Engineer: The target is RelE, the toxin of an addiction module. Its site mixes positively charged lysine and arginine with tyrosines and aliphatic side chains, so a binder has to deal with charge and hydrophobic surface side by side. Our binder is a 93-residue minibinder.

The target sequence is: MDYRIVWSIQASKQLERLDRSVAKRIHEKVGQLYQNPERYVEKLVRYQYYRLRVGDYRVILDIQNEMVRILILKVGHRSNVYER

The starting binder is: METKQEKLQRQYEKIKNIVENPEFDEDGAAELLVAAARIFAIVGDPNNKDAWEALDAADAYADYIWKAEKIDEKKAEEYLQKTLDAAEKVVNQ

This is the structural model for those sequences.
Amino acid sequence: MDYRIVWSIQASKQLERLDRSVAKRIHEKVGQLYQNPERYVEKLVRYQYYRLRVGDYRVILDIQNEMVRILILKVGHRSNVYER
Amino acid sequence: METKQEKLQRQYEKIKNIVENPEFDEDGAAELLVAAARIFAIVGDPNNKDAWEALDAADAYADYIWKAEKIDEKKAEEYLQKTLDAAEKVVNQ
């Protein structure tokens, strides 16, 4: 079953602001989700959302099984990453 | 066999719970964004201004949470309330 990957306007703009090589890597990794997305994403059970890690970048997404669609909602670097 | 309105109401209730019990963290921001995006998708009308406003407000909240060194709770709550108000308008249409 092949999922259709849809980028929100917000996520597309966020991707465009990244360094070109990082944006390409993220776009490629997201493109791989069309089959068996659960193999690549983290499901955060407590919060009911999905996350894909690409280096220090995070992709927030929603897997809409009824529509056979993956909606890419947000892309960004974690600015507040620090050790405690 | 969930109806369109029942789907909308369920996402609205998720948004309401987040806004009423804010943790001001990345997980809550992501959950808010997903709920707003689901409302937009369920509505199915790209010209629905309230659905767009809910999505835009949720995205702005997430952006603030991701980038802020210190959380100004009053500012964060403004984004949360905008999201809730817009979602309420959608589910009451």

How do they meet?

Analyst: Mainly through the binder's second and third helices, which lie against the target's strands and neighbouring helices. Every structure here is computed, as is every verdict on whether binding rises, falls or holds; nothing is measured. Each mutant is made from, and compared with, the best design so far, called the template.

Engineer: Does A37I with W66K cost us anything in binding?

Analyst: Yes, the predicted loss is large. In the template, binder Ala37 on helix 2 rests against target Leu73. Binder Trp66 on helix 3 covers the target's Ile60, Lys74 and Gly76 and has a backbone hydrogen bond with its Ser79. The mutant has no reliable modelled placement, so its contacts are unknown. Lysine may be a poor substitute for a broad ring beside a positive target residue, or isoleucine may crowd the leucine.

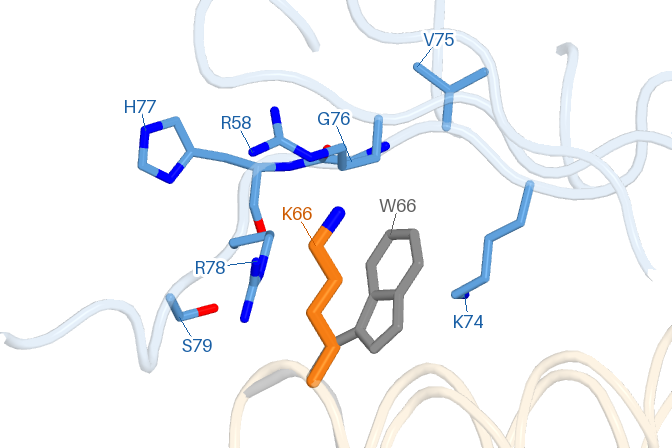
W66K near target Arg58, Lys74 and Gly76, with the old side chain gray, the new one orange and target residues blue. Here and below, any dashes link polar atoms that lie close in one sampled model; the discussion ignores those that don't recur across predictions.

Engineer: What would you expect from A68K?

Analyst: Expect weaker binding. Binder Ala68, in the loop after helix 3, makes a backbone hydrogen bond with target Asn80, whereas the lysine keeps no consistent contact. Lysine has the same backbone atoms, so the effect is presumably indirect, perhaps a shift of the loop.

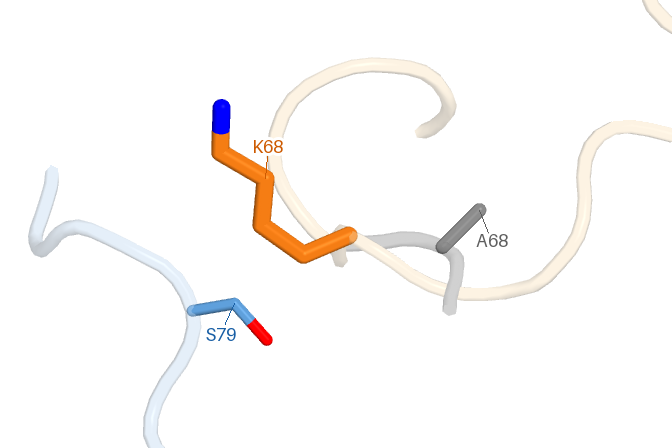
A68K beside target Ser79.

Engineer: How would you classify binding with V34R and L55F: increased, decreased or unchanged?

Analyst: Sharply decreased, in the prediction. Binder Val34 on helix 2 sits against target Asp62 and Leu73, and binder Leu55 on helix 3 against target Gln10. No dependable complex emerges for the mutant. Arginine could in principle pair with the aspartate, but may be too long for the space valine fills. The bulkier phenylalanine could also contribute.

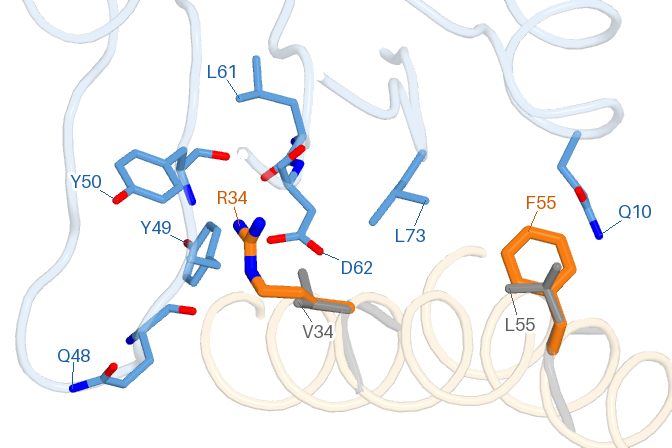
V34R and L55F with target Gln10, Tyr49, Asp62 and Leu73.

Engineer: Give me the expected outcome of K7R with A30V, relative to the template.

Analyst: Likely much impaired. Binder Lys7 on helix 1 has no regular contact with the target, while binder Ala30 on helix 2 nestles against target Tyr49 and Ile60. The mutant's placement is uncertain. I suspect that branched valine overfills a space suited to a methyl group, though the two mutations are not separated.

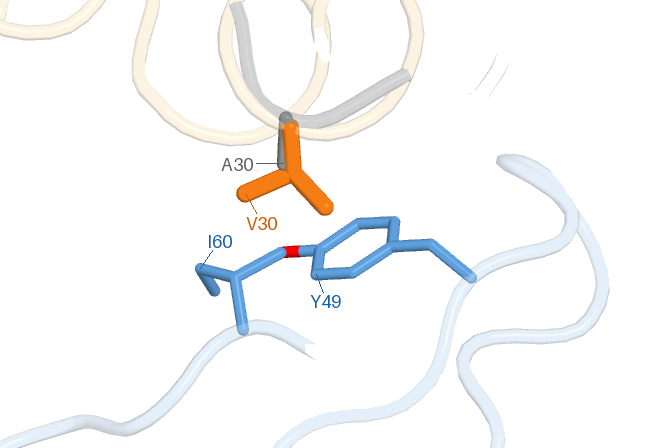
A30V with target Tyr49 and Ile60.

Engineer: How would binding shift if the binder took on W66A?

Analyst: It is predicted to weaken greatly. Alanine cannot span the surface that the indole ring covers across target Ile60, Lys74 and Gly76, and the binder no longer settles into a convincing position. This mutation stands alone, so the loss can be assigned to replacing the tryptophan, which probably serves as an anchor.

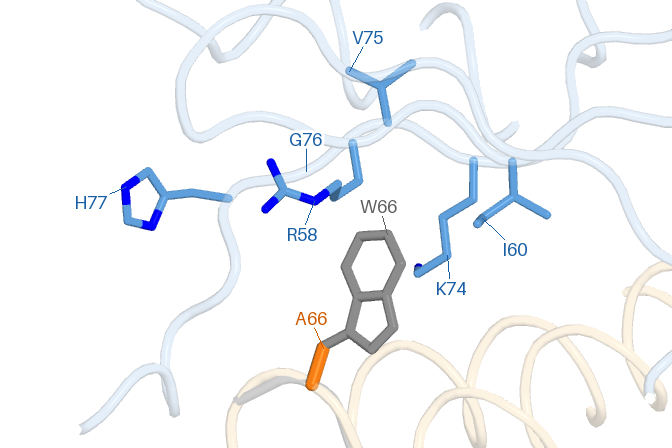
W66A with target Ile60, Lys74, Val75 and Gly76.

Engineer: Does D59Y with E69P favour binding or disfavour it?

Analyst: It strongly disfavours it, as modelled. Binder Asp59 on helix 3 touches target Gln10, hydrogen-bonds to target Gln14 and forms a salt bridge with target Lys74. Binder Glu69, in a loop, has no lasting partner on the target. The mutant gives no trustworthy structure. Tyrosine removes the charge that the salt bridge needs, although proline might also distort the loop.

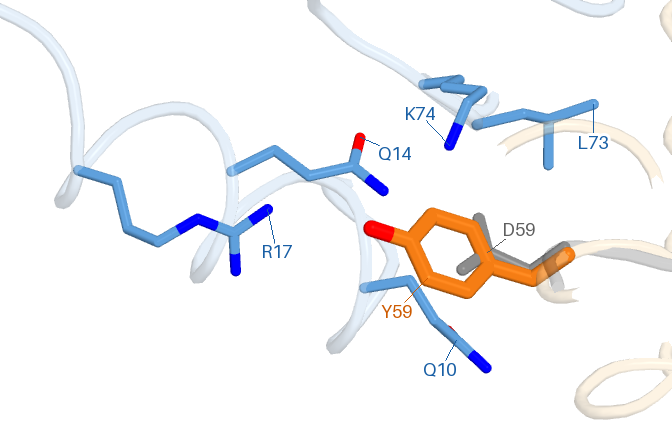
D59Y with target Gln10, Gln14 and Lys74.

Engineer: Is there any cost to A30M with K67L?

Analyst: Yes, a heavy one in predicted binding. Binder Ala30 fits against target Tyr49 and Ile60, while binder Lys67, at the end of helix 3, only grazes target Ser79 and Asn80. The new contacts cannot be read with confidence. Crowding at position 30 is again plausible, since methionine needs far more room than alanine.

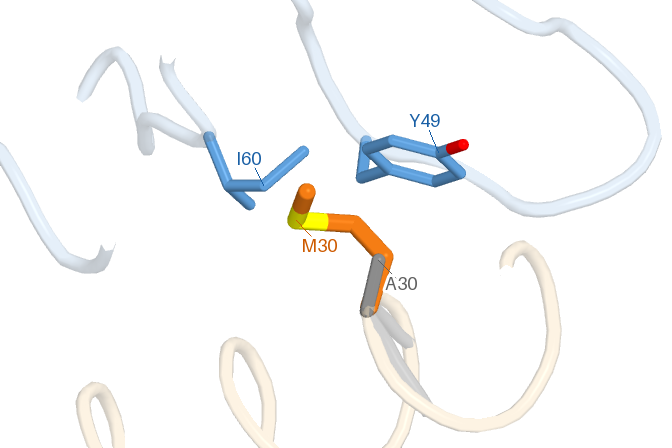
A30M with target Tyr49 and Ile60.

Engineer: What should I expect if E23W and D27F go in together?

Analyst: Expect much weaker binding. Binder Glu23, in the loop before helix 2, forms a salt bridge with target Arg46. Binder Asp27, on that helix, lies against target Tyr47 and Tyr49 and hydrogen-bonds to the latter. The mutant finds no clear docking position. These aromatic side chains can replace neither the charge nor the carboxylate's hydrogen bond, which may explain the loss, but their shares are unknown.

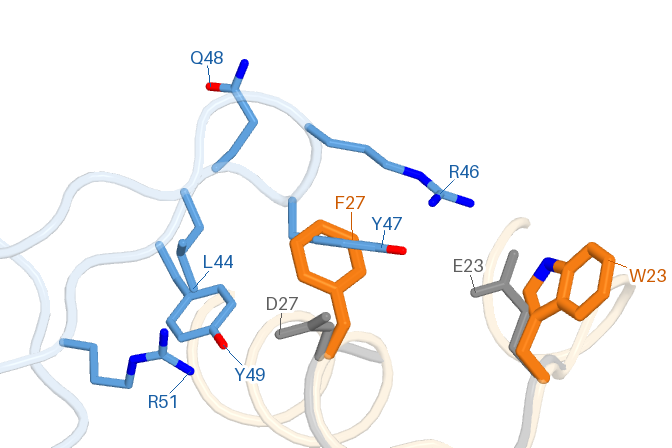
E23W and D27F with target Arg46, Tyr47 and Tyr49.

Engineer: Classify the effect of E31L for me.

Analyst: Computed binding is greatly decreased. Binder Glu31 on helix 2 leans on target Tyr47, and with leucine there the complex becomes uncertain. Leucine might seem a natural neighbour for tyrosine, and the contacts do not explain the result. Perhaps its branched bulk fits less easily than flexible glutamate.

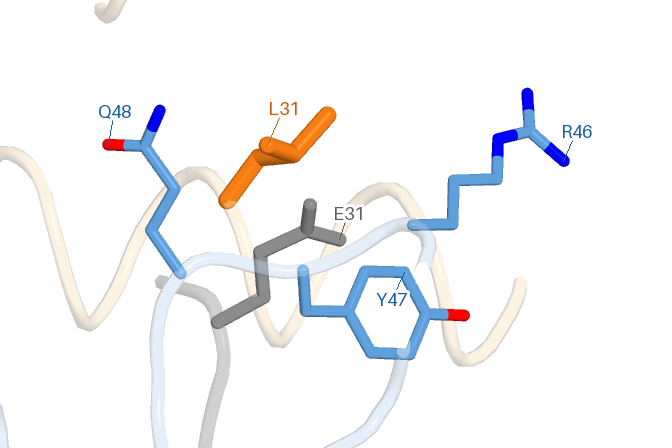
E31L with target Arg46, Tyr47 and Gln48.

Engineer: Where is A30G with E31I expected to stand against the template?

Analyst: Likely far below it. Glycine removes the methyl group that binder Ala30 sets against target Tyr49 and Ile60, and isoleucine puts a branched chain where binder Glu31 meets target Tyr47. There is no credible mutant complex to inspect. Lost packing, a less stable helix or awkward bulk at position 31 could each be responsible.

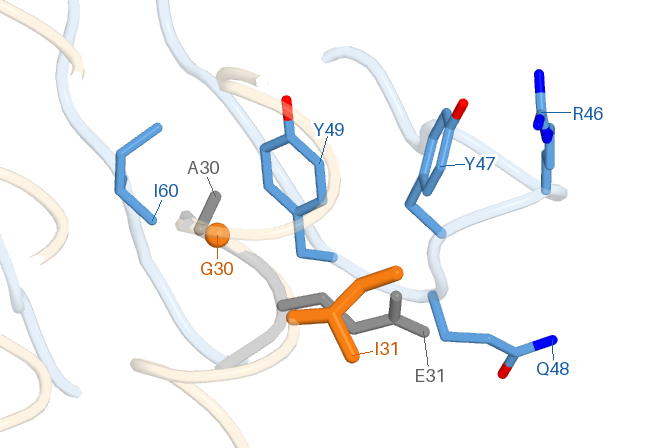
A30G and E31I with target Tyr47, Tyr49 and Ile60.

Engineer: How would binding move with D25N and D59Y?

Analyst: It is expected to weaken a great deal. Binder Asp25, in the loop before helix 2, only brushes target Tyr47, whereas binder Asp59 engages target Gln10, Gln14 and Lys74. The mutant's arrangement is unresolved. Both mutants containing D59Y fare badly, which points to the loss of that aspartate, although neither isolates it.

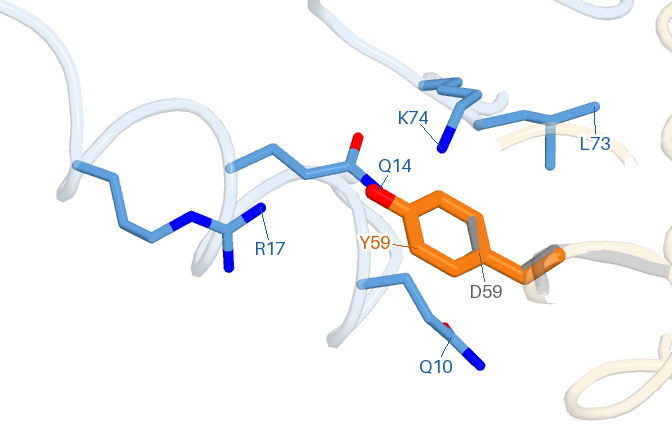
D59Y among target Gln10, Gln14, Arg17 and Lys74.

Engineer: Does L55M favour binding or disfavour it?

Analyst: Neither, the prediction suggests. Binder Leu55 rests on target Gln10, and methionine makes only a glancing contact with it. Close packing here seems dispensable, at least with a similarly sized hydrophobic replacement. The starting design remains the template.

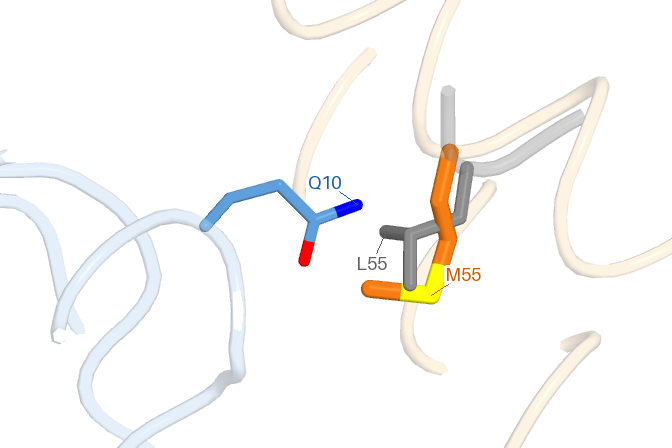
L55M beside target Gln10.

Engineer: Does G28S with A62L cost us anything?

Analyst: No, predicted binding gains a great deal, and this mutant becomes the template. Binder Ala62 on helix 3 touches target Lys74; leucine keeps that contact and also reaches target Ile60. Binder position 28 on helix 2 has no persistent contact as glycine or serine. Elsewhere, new packing appears between binder Glu31 and target Gln48, binder Asp59 and target Lys74, and binder Trp66 and target Arg78, while binder Leu33 leaves target Leu73. Leucine plausibly fills spare hydrophobic space, but serine may steady the helix, so the credit belongs to the pair.

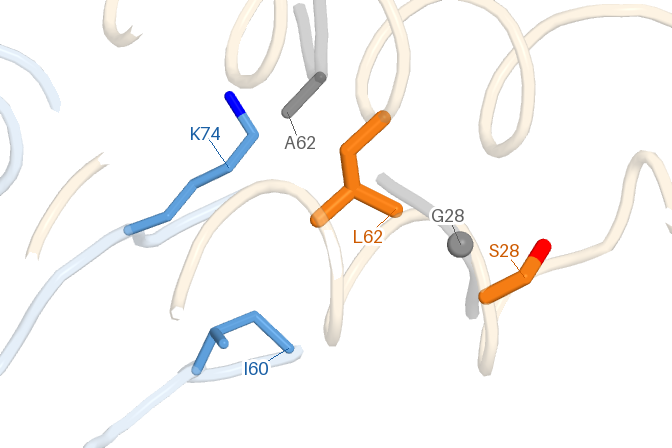
G28S and A62L with target Ile60 and Lys74.

Engineer: What would you expect from W52Q on that template?

Analyst: Expect roughly unchanged binding. Here binder Trp52 on helix 3 only skims target Ile9 and Gln10, and glutamine keeps a faint contact with the latter. Binder Glu23 gains a hydrogen bond to target Tyr47, while binder Glu31 and Val34 lose their packing against target Gln48 and Asp62, respectively. This tryptophan appears peripheral, unlike binder Trp66. The mutation is not kept.

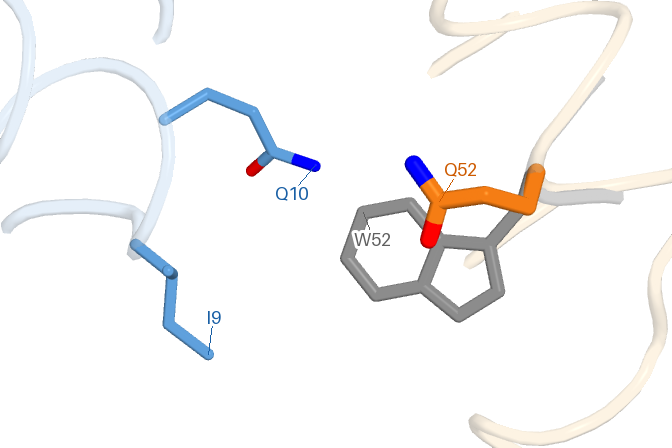
W52Q with target Ile9 and Gln10.

Engineer: With E31G, is binding increased, decreased or unchanged?

Analyst: Increased, as computed, so E31G joins the template. Binder Glu31 lies against target Gln48, whereas glycine has only slight contact with target Tyr47 and Tyr49. The gains appear around it: binder Ile18 on helix 1 and binder Ser28 now press against target Tyr47, and binder Glu23 hydrogen-bonds to it. Removing the side chain may let that tyrosine settle closer to the binder. That would also fit the poor showing of the leucine and isoleucine mutants on the earlier template.

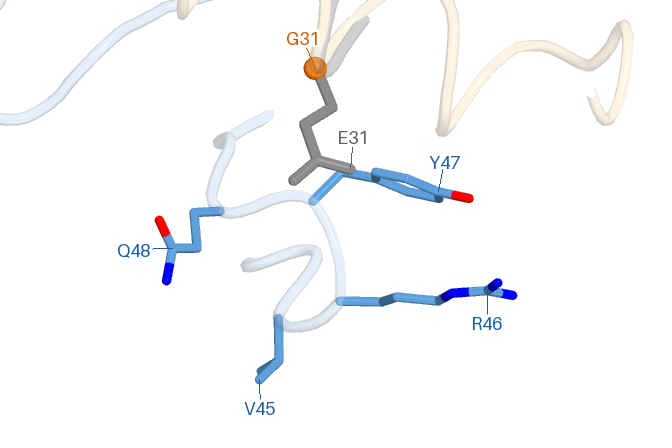
E31G with target Arg46, Tyr47 and Gln48.

Engineer: Report the expected outcome of E23R with R38N against this template.

Analyst: Binding is predicted to be severely impaired. Binder Glu23 pairs with target Arg46 and hydrogen-bonds to target Tyr47, and binder Arg38 on helix 2 pairs with target Asp62. The mutant cannot be placed reliably. Arginine at 23 would face a like charge, and asparagine at 38 is short and neutral. Both salt bridges are given up at once, so either or both may matter.

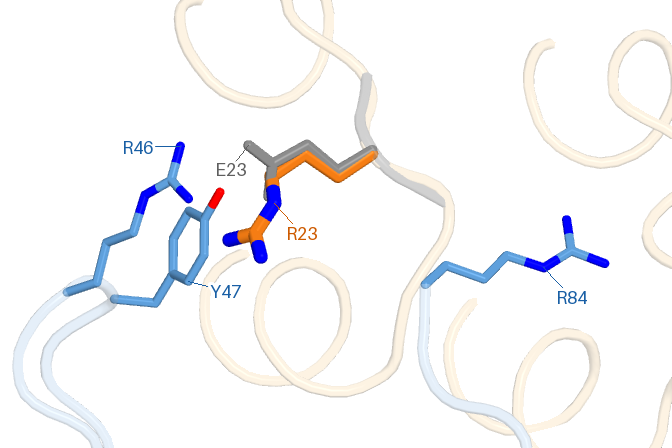
E23R with target Arg46, Tyr47 and Arg84.

Engineer: How would binding shift with K67L alone?

Analyst: It is predicted to stay about the same, and the template is unchanged. Binder Lys67 lightly touches target Ser79 and Asn80; leucine is similarly marginal against target His77 and Ser79. Binder Leu62 loses its contact with target Ile60 at no evident cost, a caution against crediting that one contact for the earlier gain. The result also suggests that methionine is the trouble in the A30M and K67L pair, though the templates differ.

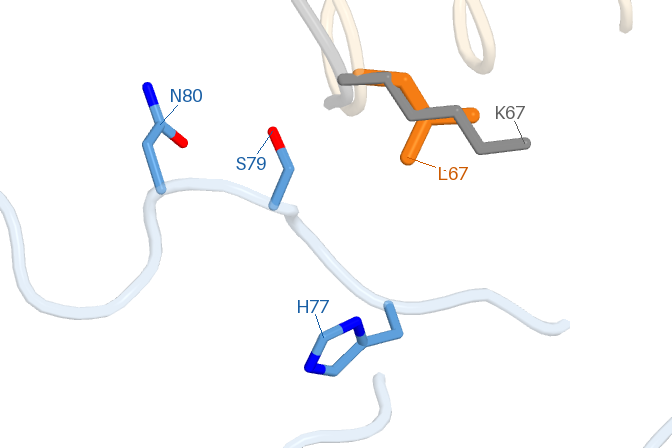
K67L with target His77, Ser79 and Asn80.

Engineer: Which design comes out best overall?

Analyst: The one carrying G28S, E31G and A62L. Its predicted binding is far better than the start's, and its interface is modelled with confidence.

Its sequence is: METKQEKLQRQYEKIKNIVENPEFDEDSAAGLLVAAARIFAIVGDPNNKDAWEALDAADAYLDYIWKAEKIDEKKAEEYLQKTLDAAEKVVNQ

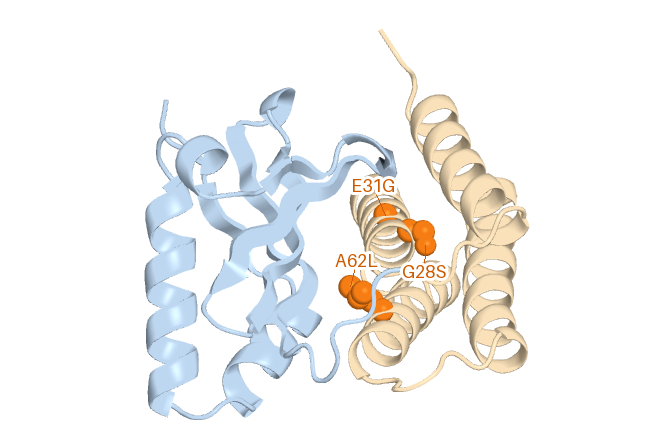
The whole final complex, with the target pale blue, the binder pale orange and side chains that differ from the start as orange spheres.

Engineer: So what does this target want from a binder?

Analyst: The predictions favour a closely fitted hydrophobic centre over the target's strands. On the binder, that means a broad aromatic ring at 66, where tryptophan spans target Arg58, Ile60, Lys74, Val75, Gly76 and Arg78, and leucine at 62, supported in combination with serine at 28. Helix 2 appears to need compact side chains: alanine at 30, valine at 34 and alanine at 37, facing target Tyr49, Ile60 and Leu73. Glycine is favoured at 31, apparently leaving room for target Tyr47.

Around that centre, they favour complementary charges. Binder Glu23 meets target Arg46, binder Asp59 and Asp63 meet target Lys74, binder Glu26 meets target Arg51, Arg58 and Arg78, and binder Arg38 meets target Asp62. Binder Asp27 adds a hydrogen bond to target Tyr49. The case for positions 26 and 63 rests on modelled contacts alone, and for the others on paired mutations.

Binder positions 52, 55 and 67 tolerate glutamine, methionine and leucine, respectively, without gain. The predictions argue against removing the ring at 66, placing leucine at 31 or putting lysine at 68. Less directly, they argue against resizing the alanine at 30, enlarging 34 or 37, and giving up the matched charges.